# Designing a minibinder for 3-hydroxyacyl-ACP dehydratase

A phenylalanine at the end of an open strand edge is the landmark of this site on 3-hydroxyacyl-ACP dehydratase, a fatty acid synthesis enzyme, here from unclassified Bacteroidota.

Target sequence: MLIENLFNIINKQKIAEGEFLINFNCNSKHIIFEGHFSNKPILPGVTMVQFVRESIEMLYNKKIKLISSKTVKFIHIIDPRIEQNLVLELKINYTDNNVYETRAIIKNDTTTFFQMRGNYAEF

Starting 65-residue minibinder: MDLRISIERINGKLYIIIRIDDKPVFALPVDNPNVEFEADPEDFRGQPPAKNPEELVKIFEELTQ

Backbone model:
Amino acid sequence: MLIENLFNIINKQKIAEGEFLINFNCNSKHIIFEGHFSNKPILPGVTMVQFVRESIEMLYNKKIKLISSKTVKFIHIIDPRIEQNLVLELKINYTDNNVYETRAIIKNDTTTFFQMRGNYAEF
Amino acid sequence: MDLRISIERINGKLYIIIRIDDKPVFALPVDNPNVEFEADPEDFRGQPPAKNPEELVKIFEELTQ
Repeated sequence: MLIENLFNIINKQKIAEGEFLINFNCNSKHIIFEGHFSNKPILPGVTMVQFVRESIEMLYNKKIKLISSKTVKFIHIIDPRIEQNLVLELKINYTDNNVYETRAIIKNDTTTFFQMRGNYAEF
Repeated sequence: MDLRISIERINGKLYIIIRIDDKPVFALPVDNPNVEFEADPEDFRGQPPAKNPEELVKIFEELTQ
């Protein structure tokens, strides 16, 4: 799991039904940054998508899998040495068919780094 | 910019691989080959290309193993 390995969760807030804010940072000393990339660590996009899945699983205490994605946007690189106060914003609509329709944004106070829309199903 | 989306089996697991101009920029593990995934090349400005998809997958597998 990436939570408590690559990502450190600082705080979780439920701001409305299906709406959550997760404050987090990256473990900038993680060994993956020796290979990605040696002179400049850059958070890999796959880790952000996986963090969204793991965060939903944590919030709902369920196992889920991605069944479709309409957008995955990597707007700006994330340097884990610089970004010490990131926010994952989740908006989740749980449907009658056990689908988690999800919108995710990773940002700080000034910059949006990542956006995603994905649908997850329980399994 | 020429975007390609493929589903590839790497290390016994299925991945969506996104390539822009023949270089992989993104890998996503999937649980079945029928997952629907849409992408736009402009949406990968924050992802530098790797030499091959195995480099992207190695990062993910190291984190989840």

That landmark is target Phe74, and a binder loop gathers around it. The binder's fourth strand pairs with target Ile67 and Ser69, its third strand covers target Val49, and its helix reaches target Leu2 and Ile32. All structures and changes in binding here are computed, not measured.

Each step makes mutations in the current lead, the best binder so far.

## The strands and their flanking loops

Q: Binder Glu38 pairs its backbone with target Ser69 and lies against Lys70, while binder Phe44, in a loop, rests on target Phe74. What does E38D+F44T do?

A: It underperforms in silico, with no reliable pose. Losing aromatic packing is a plausible cause, though the shorter acid may contribute.

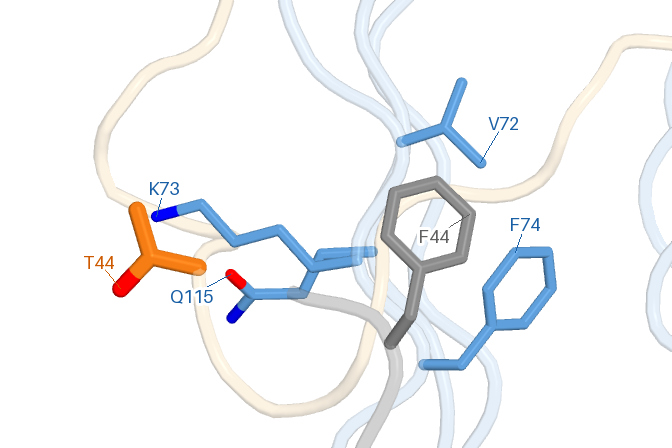
F44T, laid onto the earlier pose, with the old side chain gray, the new one orange, and target Val72, Lys73 and Phe74 blue. In every panel, a dashed line is a polar contact in that particular model; the discussion ignores those that don't recur across predictions.

Q: Binder Leu28, on the third strand, meets target Val49. The binder's loop residue Asp43 touches target Lys73 and shares a backbone hydrogen bond with Phe74. How does L28I+D43I fare?

A: Predicted affinity is far lower, and the binder's placement becomes uncertain. Branching near the backbone may fit poorly at either position, or an acid beside target Lys73 may be missed.

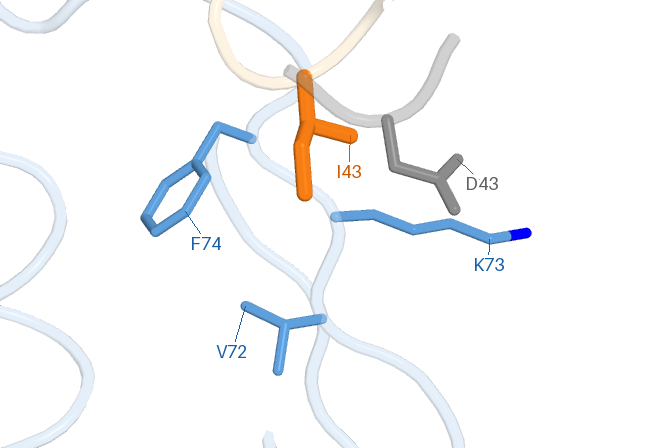
D43I beside target Val72, Lys73 and Phe74.

Q: Binder Phe37 reaches from the fourth strand to target Ser69 and Val72. What follows from F37T?

A: It is expected to hurt, and no dependable complex emerges. Threonine suits strands but is probably too small and polar to replace the ring.

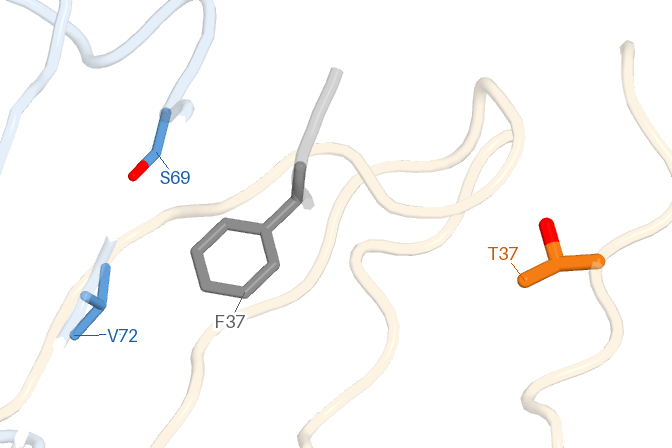
F37T, laid onto the earlier pose, with target Ser69 and Val72.

Q: Binder Asp2, in the N-terminal loop, has no lasting contact with the target. What about D2K?

A: Predicted affinity is higher, and this becomes the current lead. Lys2 makes no lasting contact either, so the interface does not explain the gain.

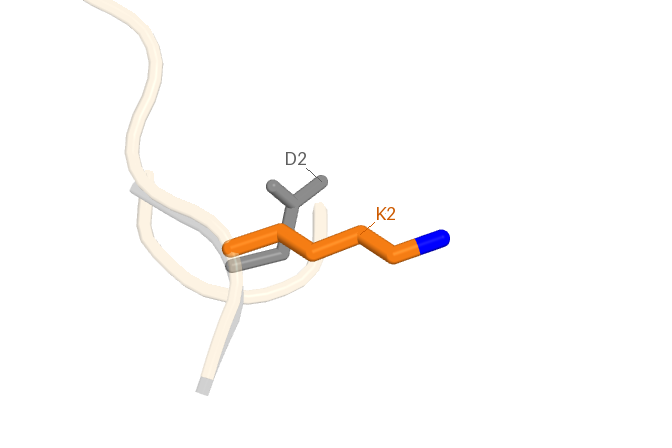
D2K, with no target residue close enough to draw.

Q: Binder Leu28 still rests on target Val49. What happens when L28F puts a ring there?

A: The variant underperforms in silico. Phe28 reaches target Val46, Val49 and Leu66, but binder Asp31 loses its salt bridge to target Arg53, binder Val35 leaves target Leu66, and binder Glu36 loses its backbone bond to target Ile67. The bulkier ring seems to lever its neighbours away.

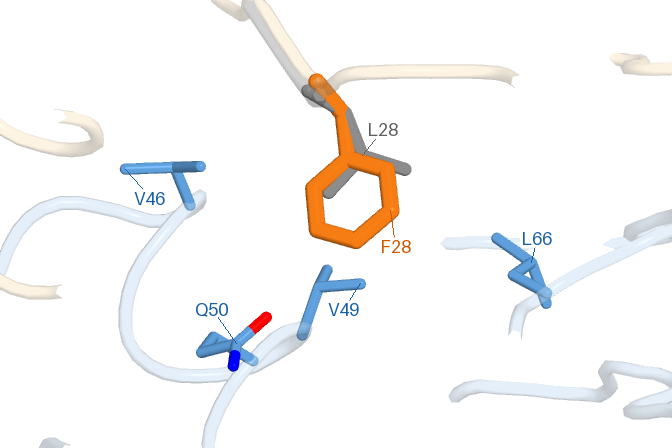
L28F among target Val46, Val49, Gln50 and Leu66.

Q: Binder Asp43 sits against target Lys73 and Phe74, while Glu62 on the binder's helix grazes target Ile32. Where does D43Y+E62R take the design?

A: To much lower predicted affinity, in a shifted pose. Tyr43 contacts target Met48, Phe74, His76 and Ile77 and hydrogen bonds to the backbones of His76 and Phe113, while binder Arg62 finds no steady partner. A backbone bond to target Val72 appears, but the bond to Ile67 and the salt bridge to Arg53 go again. The new contacts apparently fail to repay those losses.

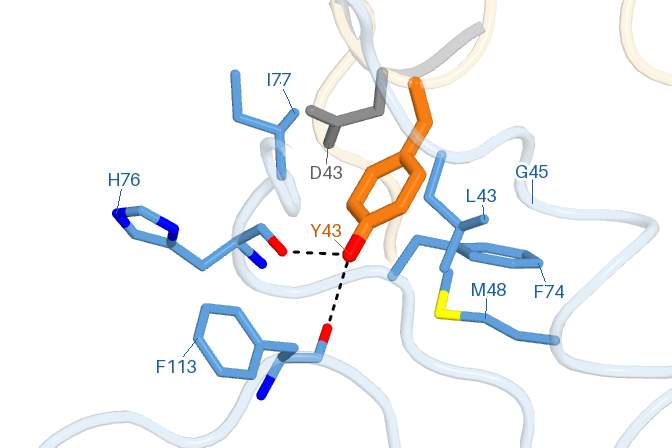
D43Y, with the old binder laid onto the new pose, near target Met48, Phe74, His76, Ile77 and Phe113.

Q: Consider again binder Glu38, at target Ser69 and Lys70, and binder Phe44, on target Phe74. How does the aliphatic pair E38L+F44V compare?

A: It is expected to hurt greatly, and no clear binding mode remains. The same acid and ring are lost as in the first step, and either may matter.

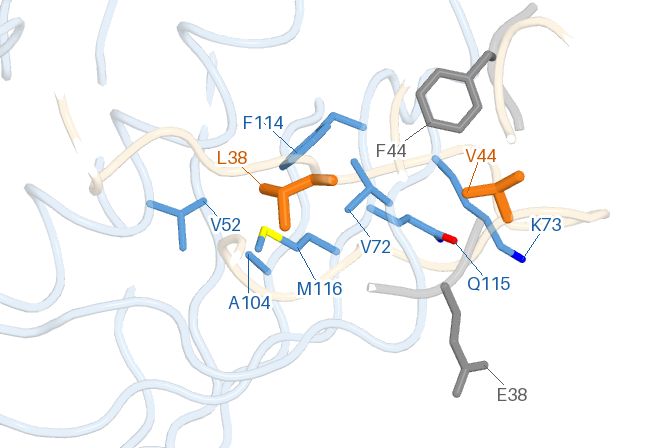
E38L+F44V, laid onto the earlier pose, near target Val72, Lys73 and Gln115.

Q: Binder Pro29, on the third strand, only brushes target Val46. What does P29R change?

A: Predicted affinity is far lower, with no trustworthy pose. So light a contact hardly explains this, but proline may help hold the binder's local shape.

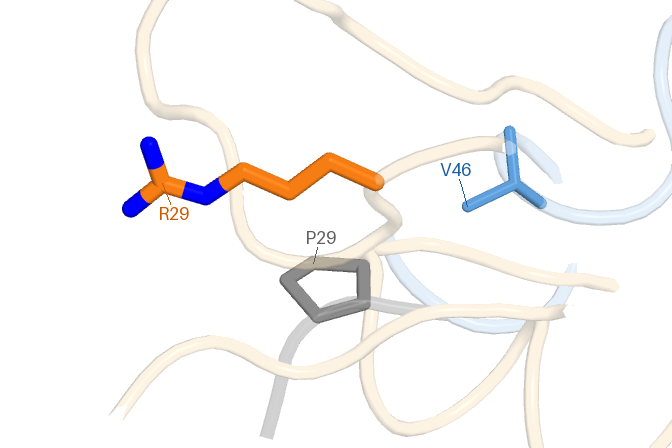
P29R, laid onto the earlier pose, beside target Val46.

Q: Binder Val35, just before the fourth strand, covers target Leu66 and Ile67. Binder Glu36 pairs its backbone with target Ile67 and Ser69 and touches Ser68. What comes of V35R+E36L?

A: It underperforms heavily in silico and cannot be placed reliably. A charge on a hydrophobic patch, the loss of an acid, or both may unsettle the strand pairing.

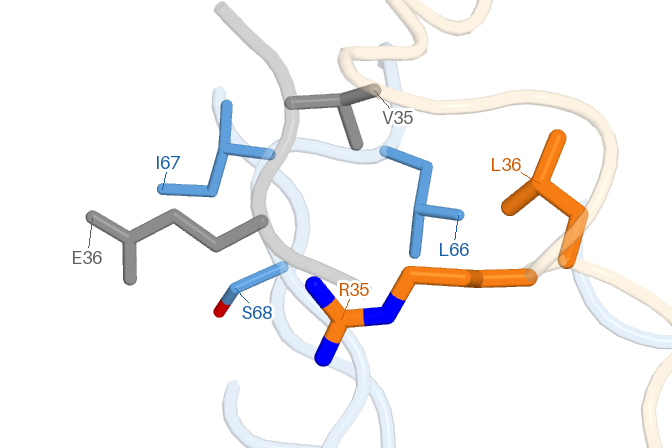
V35R+E36L, laid onto the earlier pose, with target Leu66, Ile67 and Ser68.

## The helix, the long loop and the sheet

Q: Binder Pro48, in the loop before the helix, lies against the target's Phe37 and Ile42, and binder Glu62 skims target Ile32. What is the effect of P48K+E62L?

A: It outperforms the current lead by a wide margin in silico and replaces it. Lys48 keeps the contact with target Phe37, and Leu62 settles onto target Ile32. Binder Phe26, Leu28 and Phe44 gain target Val46, Gln50 and Val72 respectively, though some contacts go, including binder Gly46's backbone bond to target Phe74. Leucine plausibly suits a hydrophobic neighbour better than glutamate does, but neither mutation is tested alone.

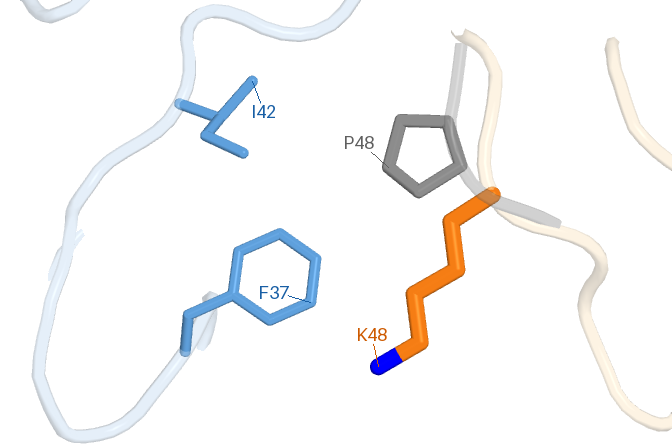
P48K beside target Phe37 and Ile42.

Q: Binder Glu36 bonds to target Ile67 and Ser69 through its backbone. What does reversing its charge with E36K do?

A: Predicted affinity is much lower, and the pose is unresolved. Lysine could make the same backbone bonds, so the side chain seems to matter, perhaps because target Arg53, Lys65 and Lys70 make this region positive.

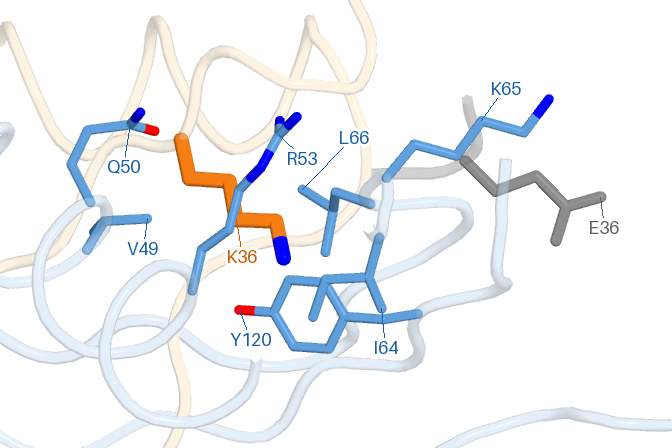
E36K, laid onto the earlier pose, with target Arg53, Lys65 and Leu66.

Q: Binder Phe26, on the third strand, spans target Val46, Val49 and Phe74. The binder's loop residue Gln47 also meets Phe74 and hydrogen bonds to target Gly45's backbone. How does F26D+Q47Y turn out?

A: It is expected to hurt severely, and no settled pose appears. Aspartate probably buries a charge in a hydrophobic patch, and tyrosine may forfeit glutamine's hydrogen bond.

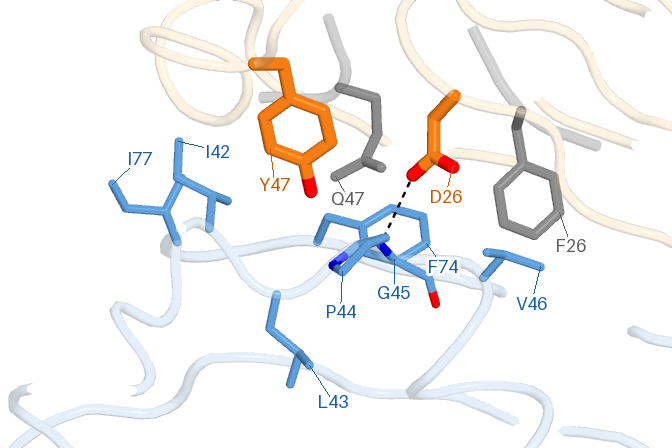
F26D+Q47Y near target Gly45, Val46 and Phe74.

Q: The binder's loop residue Asn32 grazes target Lys65, and its helix residue Phe60 rests on target Gln50. What about N32D+F60W?

A: The pair outperforms in silico and is carried forward. Trp60 spans target Leu2, Val46 and Gln50, although binder Leu28 lets go of Gln50. Binder Asp32 lightly meets target Lys65, Leu66 and Ile67. The broader ring, the acid near a lysine, or both could be responsible.

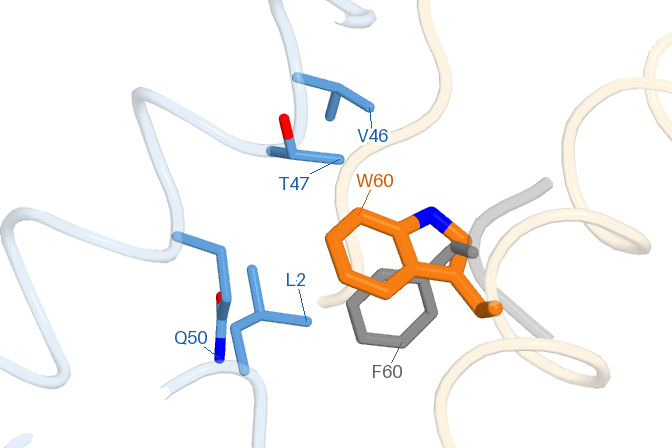
F60W among target Leu2, Val46, Thr47 and Gln50.

## The strand edge and the helix face

Q: In the new current lead, binder Glu36 still runs along target Ile67, Ser68 and Ser69. How does E36K behave here?

A: Again it greatly underperforms in silico, without a dependable pose. The apparent preference for the acid holds in both backgrounds.

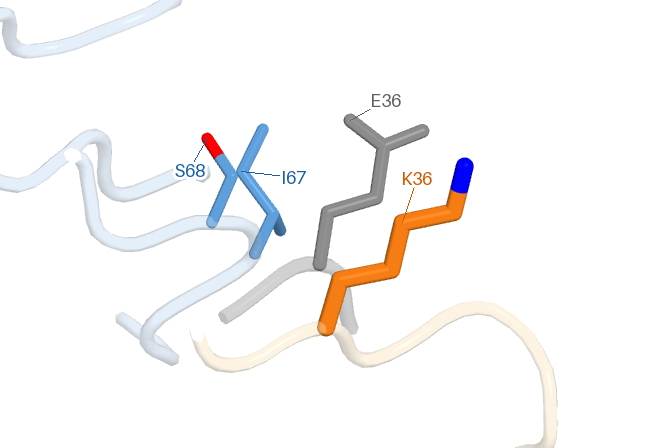
E36K beside target Ile67 and Ser68.

Q: Leu63 on the binder's helix nestles among target Leu2, Leu6, His30 and Ile32, with a backbone hydrogen bond to Asn5. What follows from L63R?

A: Predicted affinity is far lower. The binder adopts a different pose, in which Arg63 merely skims target Gln50 and Arg53. The largely hydrophobic pocket probably cannot accommodate the charge.

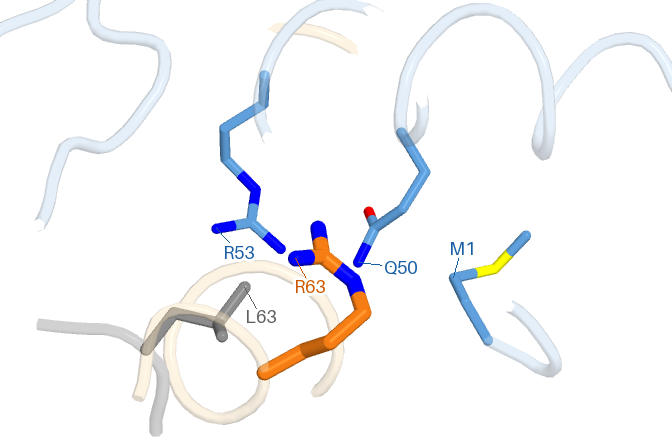
L63R, with the old binder laid onto the new pose, near target Met1, Gln50 and Arg53.

Q: Binder Glu36 pairs with target Ile67 and Ser69, and binder Phe44 now covers target Val72 and Phe74. What does E36Q+F44V bring?

A: It is expected to hurt substantially, and the binding mode is uncertain. Losing either the charge or the ring would fit earlier steps, but their effects cannot be separated.

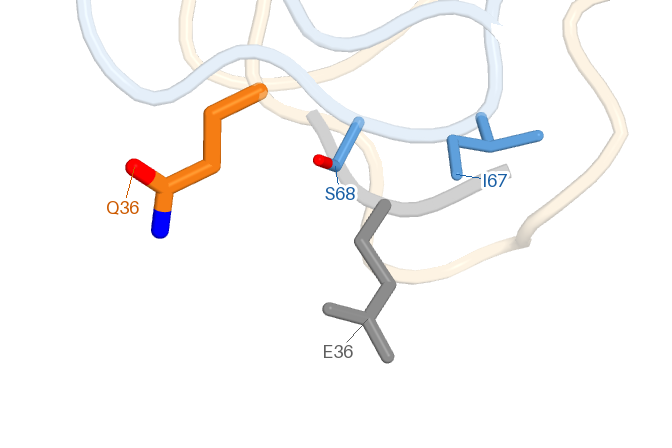
E36Q, laid onto the earlier pose, beside target Ile67 and Ser68.

Q: Binder Leu28 contacts target Val46 and Val49, and binder Trp60 covers target Leu2, Val46 and Gln50. How does L28Q+W60H fare?

A: It underperforms by a large margin in silico. Gln28 keeps only target Val49, and His60 only target Val46. These more polar side chains likely cover the hydrophobic surface less well.

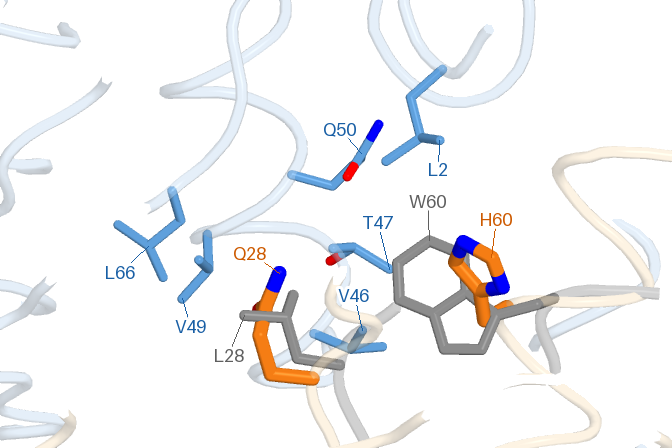
L28Q+W60H near target Leu2, Val46, Val49 and Gln50.

## The whole interface

The best design carries D2K+N32D+P48K+F60W+E62L. Its interface is confidently modelled, and its predicted affinity is far higher than the starting design's.

Final sequence: MKLRISIERINGKLYIIIRIDDKPVFALPVDDPNVEFEADPEDFRGQKPAKNPEELVKIWELLTQ

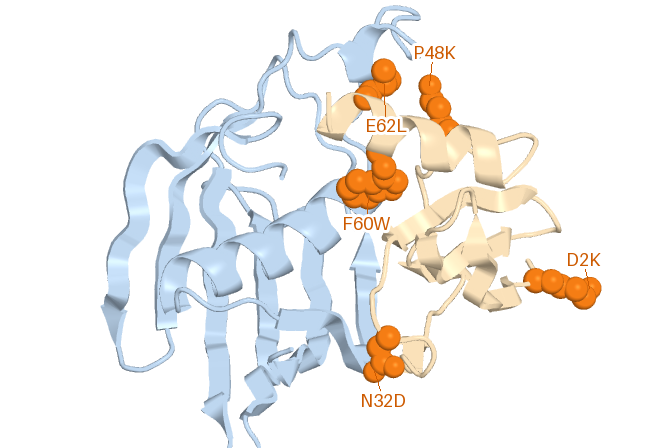
The final complex, with the target pale blue, the binder pale orange and the side chains that differ from the start as orange spheres.

The predictions favor a binder strand paired with target Ile67 and Ser69, carrying glutamate at binder position 36 and phenylalanine at 37, with binder Asp31 bridging to target Arg53. Over target Val46, Val49 and Phe74, they favor binder rings at 26 and 44, judging from paired mutations, and leucine at 28 beside proline at 29. On the binder's helix they favor leucine at 63, along with tryptophan at 60 and leucine at 62, which arrive together with Asp32 and Lys48 respectively. Lysine at binder position 2 is favored for reasons the contacts leave open.

They disfavor positive charge at binder positions 29, 36 and 63, smaller or polar replacements for the interface rings, and added bulk that gains local contacts at the expense of the strand pairing and salt bridge.